The target was a bacterial phosphohydrolase.

Target sequence: MTSGPDTDPRAYPTRPWVGVGAIVIHAGRVLMVKRAKPPEQGKWSLPGGSLDLGETCAEAAIREVAEETGIVAEAVSVLTAVDRIDRDADGAVQYHYLLVDVVARYVSGEPVAGDDALEAAWIPVDRLDQHGIWDETRRVILMAAGIE

Starting minibinder sequence: DRRRRRRRIEREIERLLREFLREAPPKERRVAKTYVRVLLSLFRRNGGELTPELRKKFEKFRRIWRRNLEKEGLDEVAEFFDELFDFIFEAQQ

The predicted pose of the binder on its target:
Amino acid sequence: MTSGPDTDPRAYPTRPWVGVGAIVIHAGRVLMVKRAKPPEQGKWSLPGGSLDLGETCAEAAIREVAEETGIVAEAVSVLTAVDRIDRDADGAVQYHYLLVDVVARYVSGEPVAGDDALEAAWIPVDRLDQHGIWDETRRVILMAAGIE
Amino acid sequence: DRRRRRRRIEREIERLLREFLREAPPKERRVAKTYVRVLLSLFRRNGGELTPELRKKFEKFRRIWRRNLEKEGLDEVAEFFDELFDFIFEAQQ
Repeated sequence: MTSGPDTDPRAYPTRPWVGVGAIVIHAGRVLMVKRAKPPEQGKWSLPGGSLDLGETCAEAAIREVAEETGIVAEAVSVLTAVDRIDRDADGAVQYHYLLVDVVARYVSGEPVAGDDALEAAWIPVDRLDQHGIWDETRRVILMAAGIE
Repeated sequence: DRRRRRRRIEREIERLLREFLREAPPKERRVAKTYVRVLLSLFRRNGGELTPELRKKFEKFRRIWRRNLEKEGLDEVAEFFDELFDFIFEAQQ
């Protein structure tokens, strides 16, 4: 209902935002996108976006993979959910996301950067630390791969 | 109404898929089924209405999917989806 006092419509929400990330692992590599827009510009993340009214997390995951990378994948399961709660200096909740990670199986395609993506690529699971990937994202990728 | 038309279109897409799958080898069957699932997910989210925005998205998928499927040696699947996109665009006219 309300947005914060700055220009970011996601700041100071009245309810948590729900995001869906897709973990697609194929031939020892995970599908990733390099974000095109500030403030996350140039950072690698899982394909994903907002959960829309009327869709399941599985549906959102395969949709976002196709839209952002051109890859077609089949949802397998919800792996986990991650709470992201960022507070400002006064202790008020500035950002609140529930991030649902869905494991999906590669079916077809080669990555082509799509909506809001600078790049789309297969990144080796054993070299995630070389790409500046958020520690929590790295953890869930390794969990999905059966390494942790 | 629009809901009845939407359901008819979805049923016809599913029927066309079943017809294609009848003779398709296992890899072609899996690929075709998964691609249709993505297509239906997008179609349903707009109430089955092919808005200008959704049409642009479908035209982009048509190009990308054809290229990828042909590179993978799945030309018959690519042809199936060209026909399916034609059906969807015509059914919305």

All structures and changes in binding described here were predicted by computer, and none was measured experimentally.

The first variant changed binder threonine 34 to lysine and glutamate 72 to histidine. Predicted affinity was much lower, and the starting design remained the incumbent. Thr34, in the binder's second helix, had rested against target Val72, Glu74 and Val107, hydrogen-bonding to Glu74. Binder Glu72, in the third helix, had hydrogen-bonded to target Ser108 and the Gly109 backbone. The variant could not be placed reliably on the target, so its contacts were unknown.

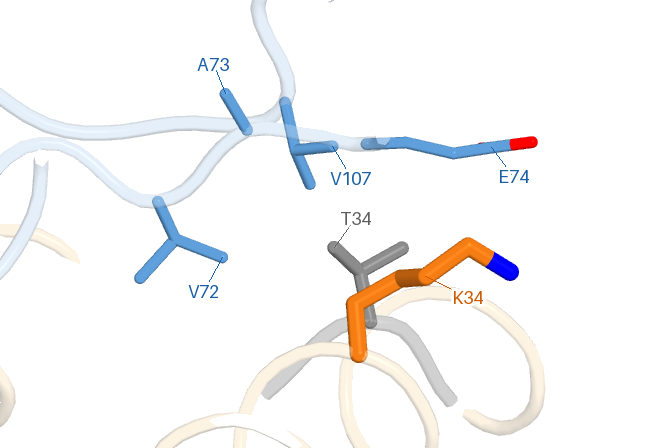
Threonine 34 to lysine near target Val72, Glu74 and Val107, with the old side chain gray, the new one orange and target residues blue. Throughout, dashed lines are the polar contacts of just the one model drawn; the text follows the consensus of the predictions, so the two can differ.

Changing serine 41 to leucine and arginine 45 to glutamate, both in the binder's second helix, gave higher predicted affinity. Ser41 had only grazed target Glu59, whereas leucine lay against Glu59, Ile62 and Arg63, plausibly burying more nonpolar surface. At binder position 45, a salt bridge to target Asp52 gave way to one with Arg63, although the glutamate sat near the like charges of Asp52 and Glu67. Neither change was tested alone, and both were carried forward.

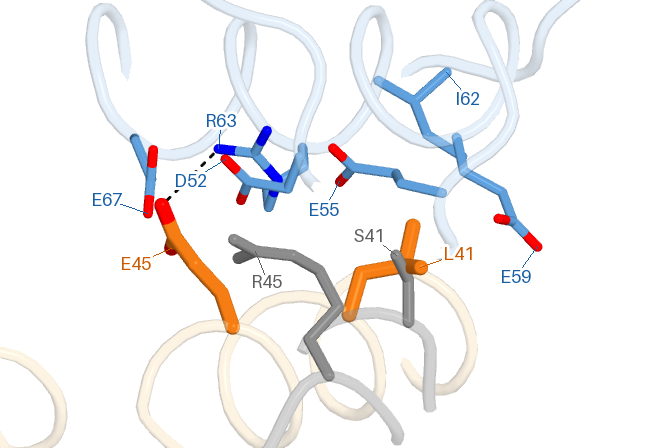
Serine 41 to leucine and arginine 45 to glutamate, with target Asp52, Glu59, Ile62 and Arg63.

On this new incumbent, threonine 34 to methionine with leucine 41 to arginine lowered predicted affinity sharply. Met34 touched target Glu74 and Val107 but lost Val72. Binder Arg41 formed salt bridges with target Glu55 and Glu59, but left Ile62 and lay near the positive Arg63. The added charge pairs apparently did not make up for the lost nonpolar packing.

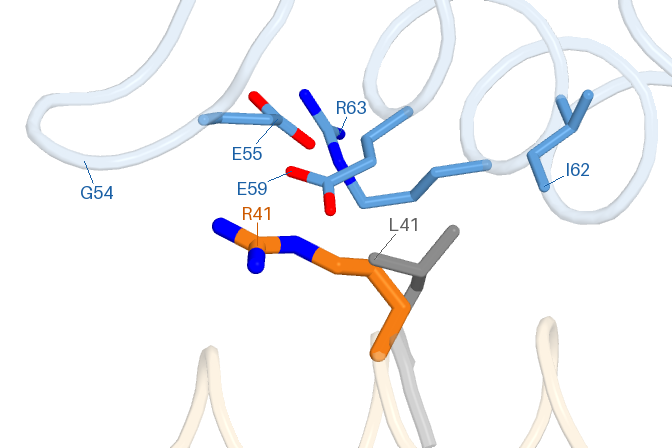
Leucine 41 to arginine among target Glu55, Glu59, Ile62 and Arg63.

The next variant changed binder valine 38 to methionine and asparagine 68 to lysine, and its predicted affinity was far lower. Val38, in the second helix, had lightly touched target Ile62, Ala66, Val72 and Ala73, while Asn68, in the third, had lain against target Gly109. Longer side chains may have crowded these sites, but there was no dependable model of the complex to show it.

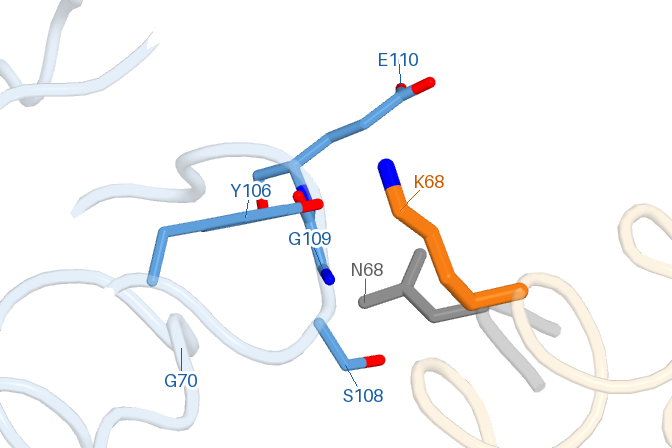
Asparagine 68 to lysine, overlaid on the earlier design's pose near target Gly70, Gly109 and Glu110.

When binder arginine 30 was changed to lysine and lysine 60 to glutamate, predicted affinity fell steeply. Arg30, in the second helix, had formed a salt bridge with target Glu74. Lys60, in the third, had paired with target Asp115 and hydrogen-bonded to the Ala113 backbone. The variant's placement was uncertain, but glutamate would be expected to repel Asp115 and could not donate that hydrogen bond.

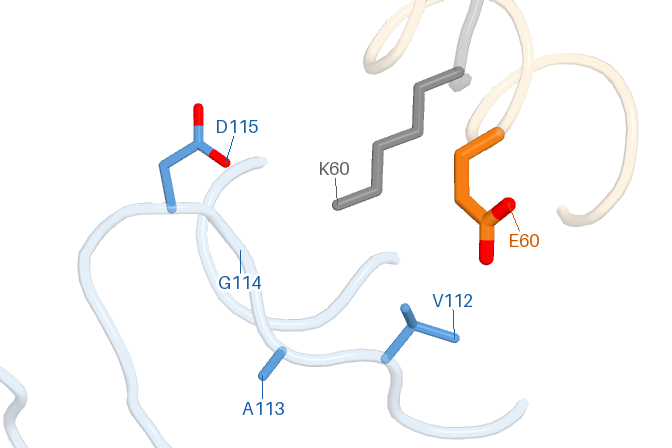
Lysine 60 to glutamate beside target Ala113 and Asp115.

Combining glutamate 45 to lysine with glutamate 72 to methionine gave the binder a much lower predicted affinity. Lys45 traded the salt bridge with target Arg63 for bridges with Asp52 and Glu67, while binder Lys57 lost its own bridge to Glu67. Binder Met72 still touched target Ser108 but made neither of the glutamate's hydrogen bonds, a plausible source of the decline.

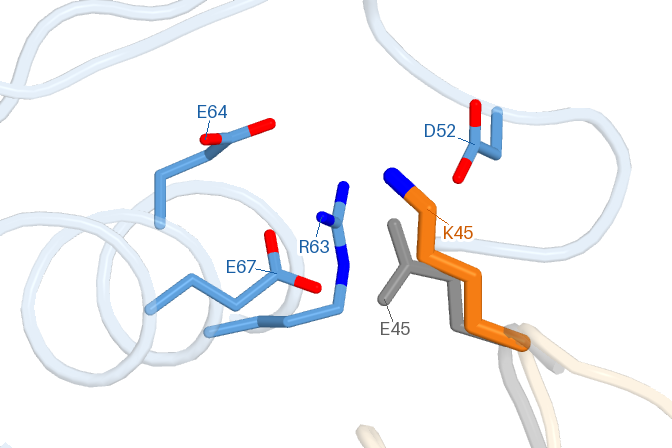
Glutamate 45 to lysine with target Asp52, Arg63 and Glu67.

Changing binder tyrosine 35 to histidine and leucine 41 to alanine left predicted affinity about the same, and the incumbent was kept. His35, in the second helix, retained contact with target Val72 but lost the hydrogen bond to Ser108. Ala41 reached only target Glu59. Meanwhile binder Val38 settled against target Ile62 and Ala66, and binder Leu42 against target Arg63, so neighboring side chains may have compensated.

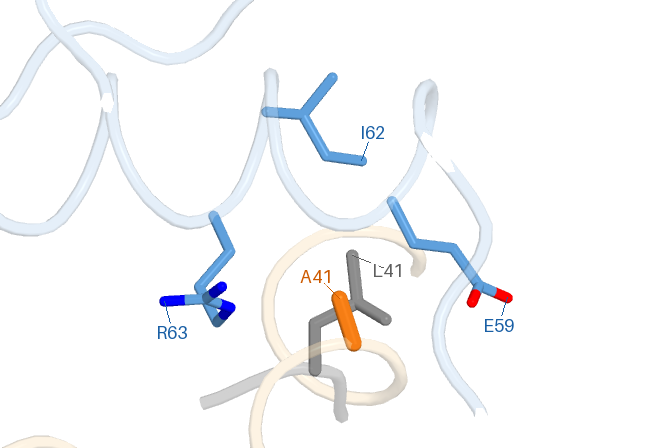
Leucine 41 to alanine facing target Glu59, Ile62 and Arg63.

With binder tyrosine 35 changed to aspartate and glutamate 72 to methionine, predicted affinity was far lower. Both original residues had hydrogen-bonded to target Ser108, and the tyrosine had also covered target Val72. No reliable binding arrangement emerged, perhaps because the Ser108 loop had lost both partners at once.

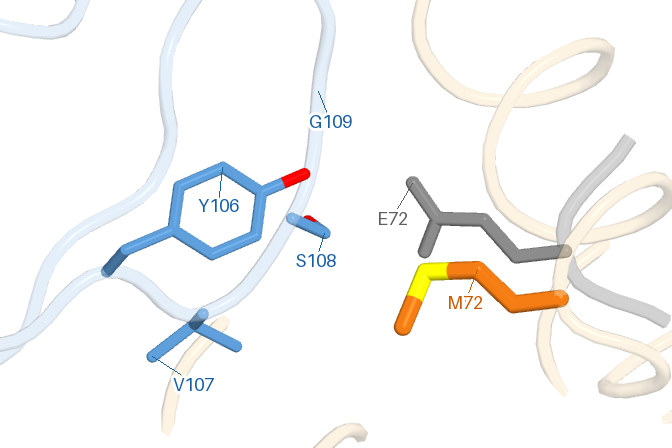
Glutamate 72 to methionine beside target Ser108 and Gly109.

Another variant changed binder arginine 30 to asparagine and leucine 69 to glutamate. Its predicted affinity dropped greatly, and its position on the target was unresolved. Neutral asparagine could not replace the salt bridge to target Glu74. Leu69, in the third helix, had only brushed target Ser108, so its contacts offered little explanation.

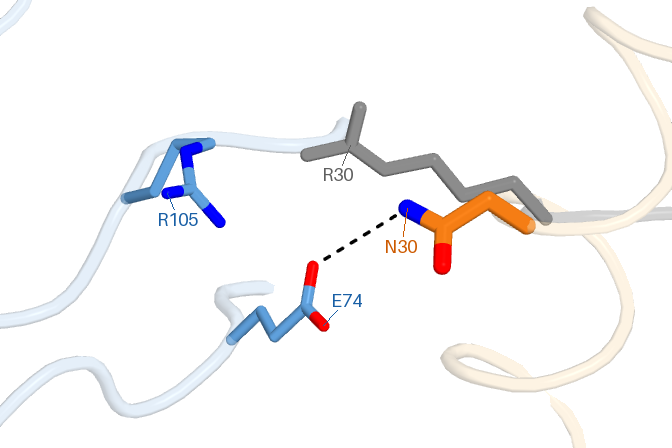
Arginine 30 to asparagine near target Glu74 and Arg105.

Phenylalanine 61 to serine and glutamate 72 to methionine, both in the binder's third helix, made predicted affinity much lower. Phe61 had rested on target Ala66, a small nonpolar surface that serine would cover poorly, and methionine lacked the group that had hydrogen-bonded to the target's Ser108 loop. Either loss could have mattered, but the modelled complex was too uncertain to interpret.

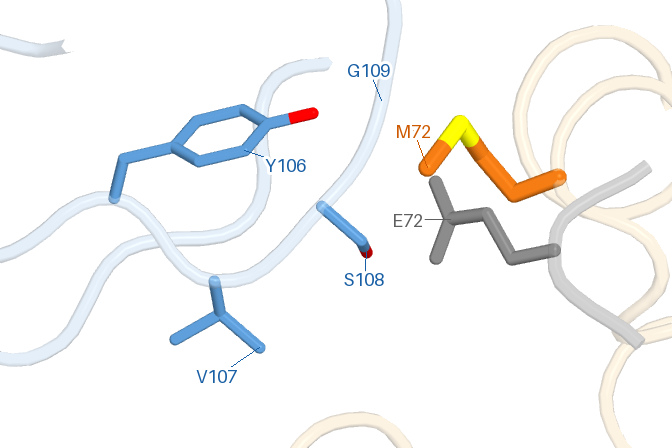
Glutamate 72 to methionine alongside target Tyr106 through Gly109.

Changing binder leucine 41 to glutamine and leucine 69 to threonine led to a large fall in predicted affinity. Gln41 kept target Arg63 but lost Glu59 and Ile62, and Thr69 made no consistent contact. The binder shifted, bringing its Lys27 onto target Val107 and Ser108 while its Tyr35 left Ser108 and its Arg37 left Ile62. The two leucines may have helped, separately or together, to seat the helices.

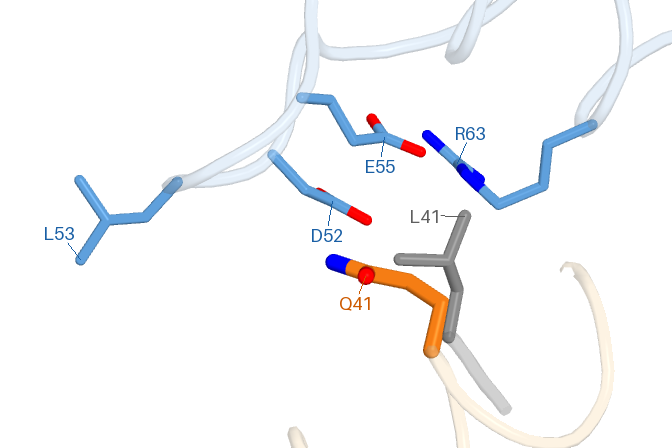
Leucine 41 to glutamine near target Asp52, Glu55 and Arg63, with the old binder overlaid on the new pose.

For the binder carrying tryptophan 65 to asparagine and glutamate 72 to threonine, predicted affinity was far lower. Trp65, in the third helix, had packed against target Val72, which asparagine scarcely reached, and Thr72 had no lasting hold on the target. Binder Phe61 gained contact with target Val72, but this apparently could not replace the missing ring and hydrogen bonds.

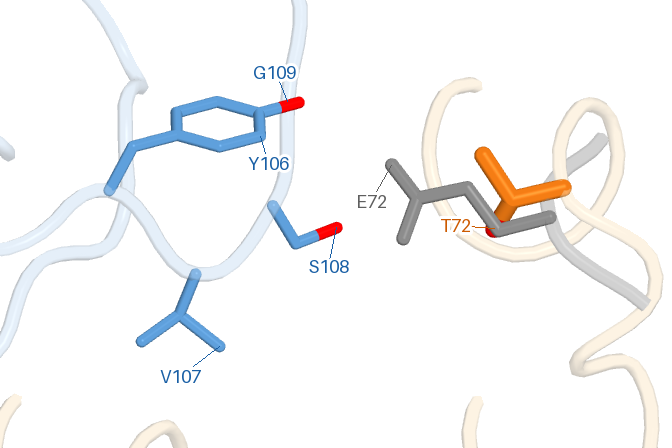
Glutamate 72 to threonine near target Ser108 and Gly109.

Lysine 57 to isoleucine with arginine 67 to tyrosine, both in the binder's third helix, lowered predicted affinity markedly. Lys57 had formed a salt bridge with target Glu67, and Arg67 had skimmed target Val112. Neither replacement engaged the target steadily. Binder Glu45 also lost its bridge to target Arg63, and these losses seemingly outweighed gains that included a bridge from binder Arg44 to target Glu59.

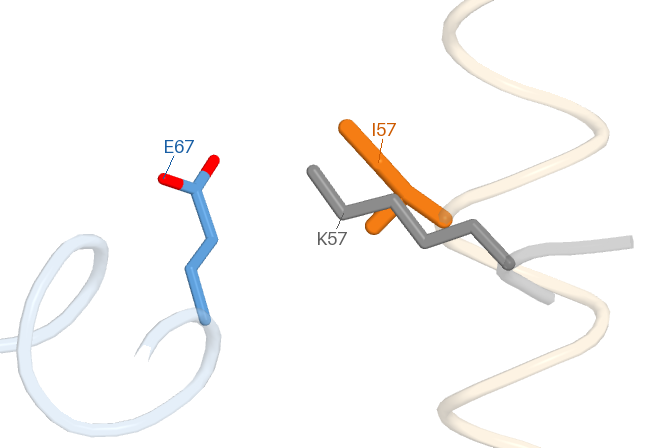
Lysine 57 to isoleucine opposite target Glu67.

After binder glutamate 45 was changed to lysine and tryptophan 65 to phenylalanine, predicted affinity was essentially unchanged, so the incumbent stayed. Lys45 paired with target Asp52 and Glu67 instead of Arg63, and Phe65 touched target Val72 only lightly. Because lysine was tolerated here, the earlier decline with Lys45 and Met72 more likely arose from the methionine.

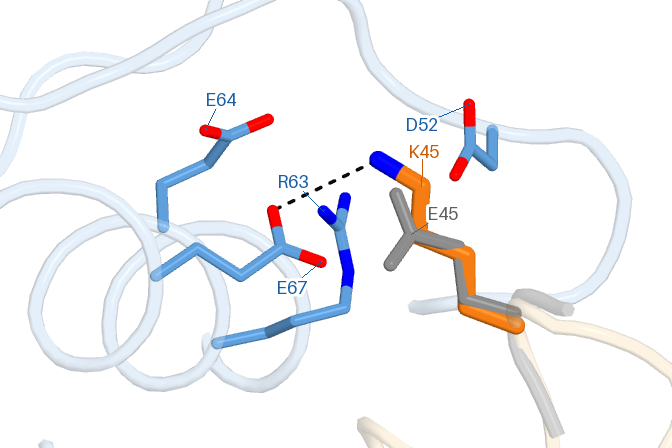
Glutamate 45 to lysine among target Asp52, Arg63, Glu64 and Glu67.

Changing leucine 42 to isoleucine and glutamate 45 to lysine in the binder's second helix produced higher predicted affinity. Leu42 had lain against target Glu67, whereas isoleucine contacted both Arg63 and Glu67. Lys45 gave up the salt bridge to target Arg63 but stayed against that residue, and it packed and paired with Asp52. The broader packing of Ile42 may have helped, although no variant isolated it. Both changes were kept.

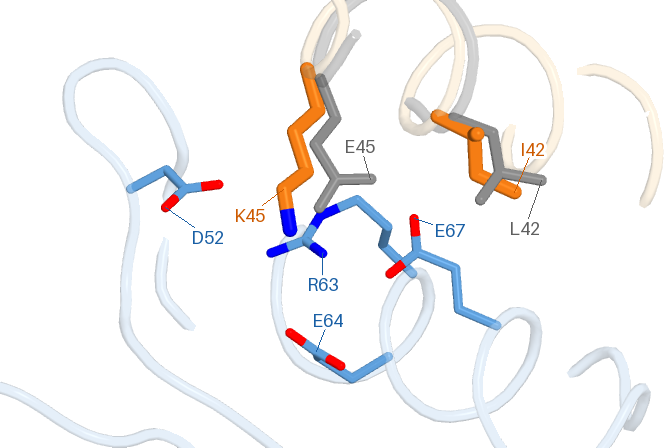
Leucine 42 to isoleucine and glutamate 45 to lysine, with target Asp52, Arg63 and Glu67.

This variant was the best overall, with a predicted affinity much higher than that of the starting design. Its net changes were serine 41 to leucine, leucine 42 to isoleucine and arginine 45 to lysine.

Final sequence: DRRRRRRRIEREIERLLREFLREAPPKERRVAKTYVRVLLLIFRKNGGELTPELRKKFEKFRRIWRRNLEKEGLDEVAEFFDELFDFIFEAQQ

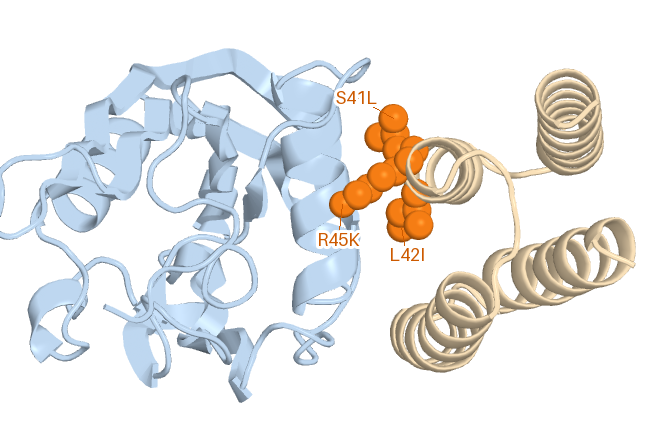
The final complex, with the target pale blue, the binder pale orange and side chains that differ from the start as orange spheres.

Against this target, the predictions favored nonpolar side chains along the helix bearing Glu59, Ile62, Arg63 and Glu67. Binder Leu41 and Ile42 filled that role. Alanine at 41 was tolerated in one combination, whereas variants with arginine or glutamine there fared poorly. Position 45 faced mixed charges and accepted either sign, with lysine in the best design.

Around target Ala66 and Val72, the predictions favored compact binder residues, Thr34 and Val38, beside aromatic rings at 35, 61 and 65. Histidine at 35 and phenylalanine at 65 were each tolerated. The favored polar contacts joined binder Glu72 to target Ser108 and Gly109, binder Lys57 to target Glu67, and binder Lys60 to target Ala113 and Asp115.

Because changes always came in pairs, these preferences remained inferences. The most consistent was to keep binder Glu72, since every variant lacking it had much lower predicted affinity. More tentatively, the predictions favored keeping the positive charges at binder positions 57 and 60, avoiding long side chains at 34 and 38, and avoiding small polar replacements for the aromatic rings.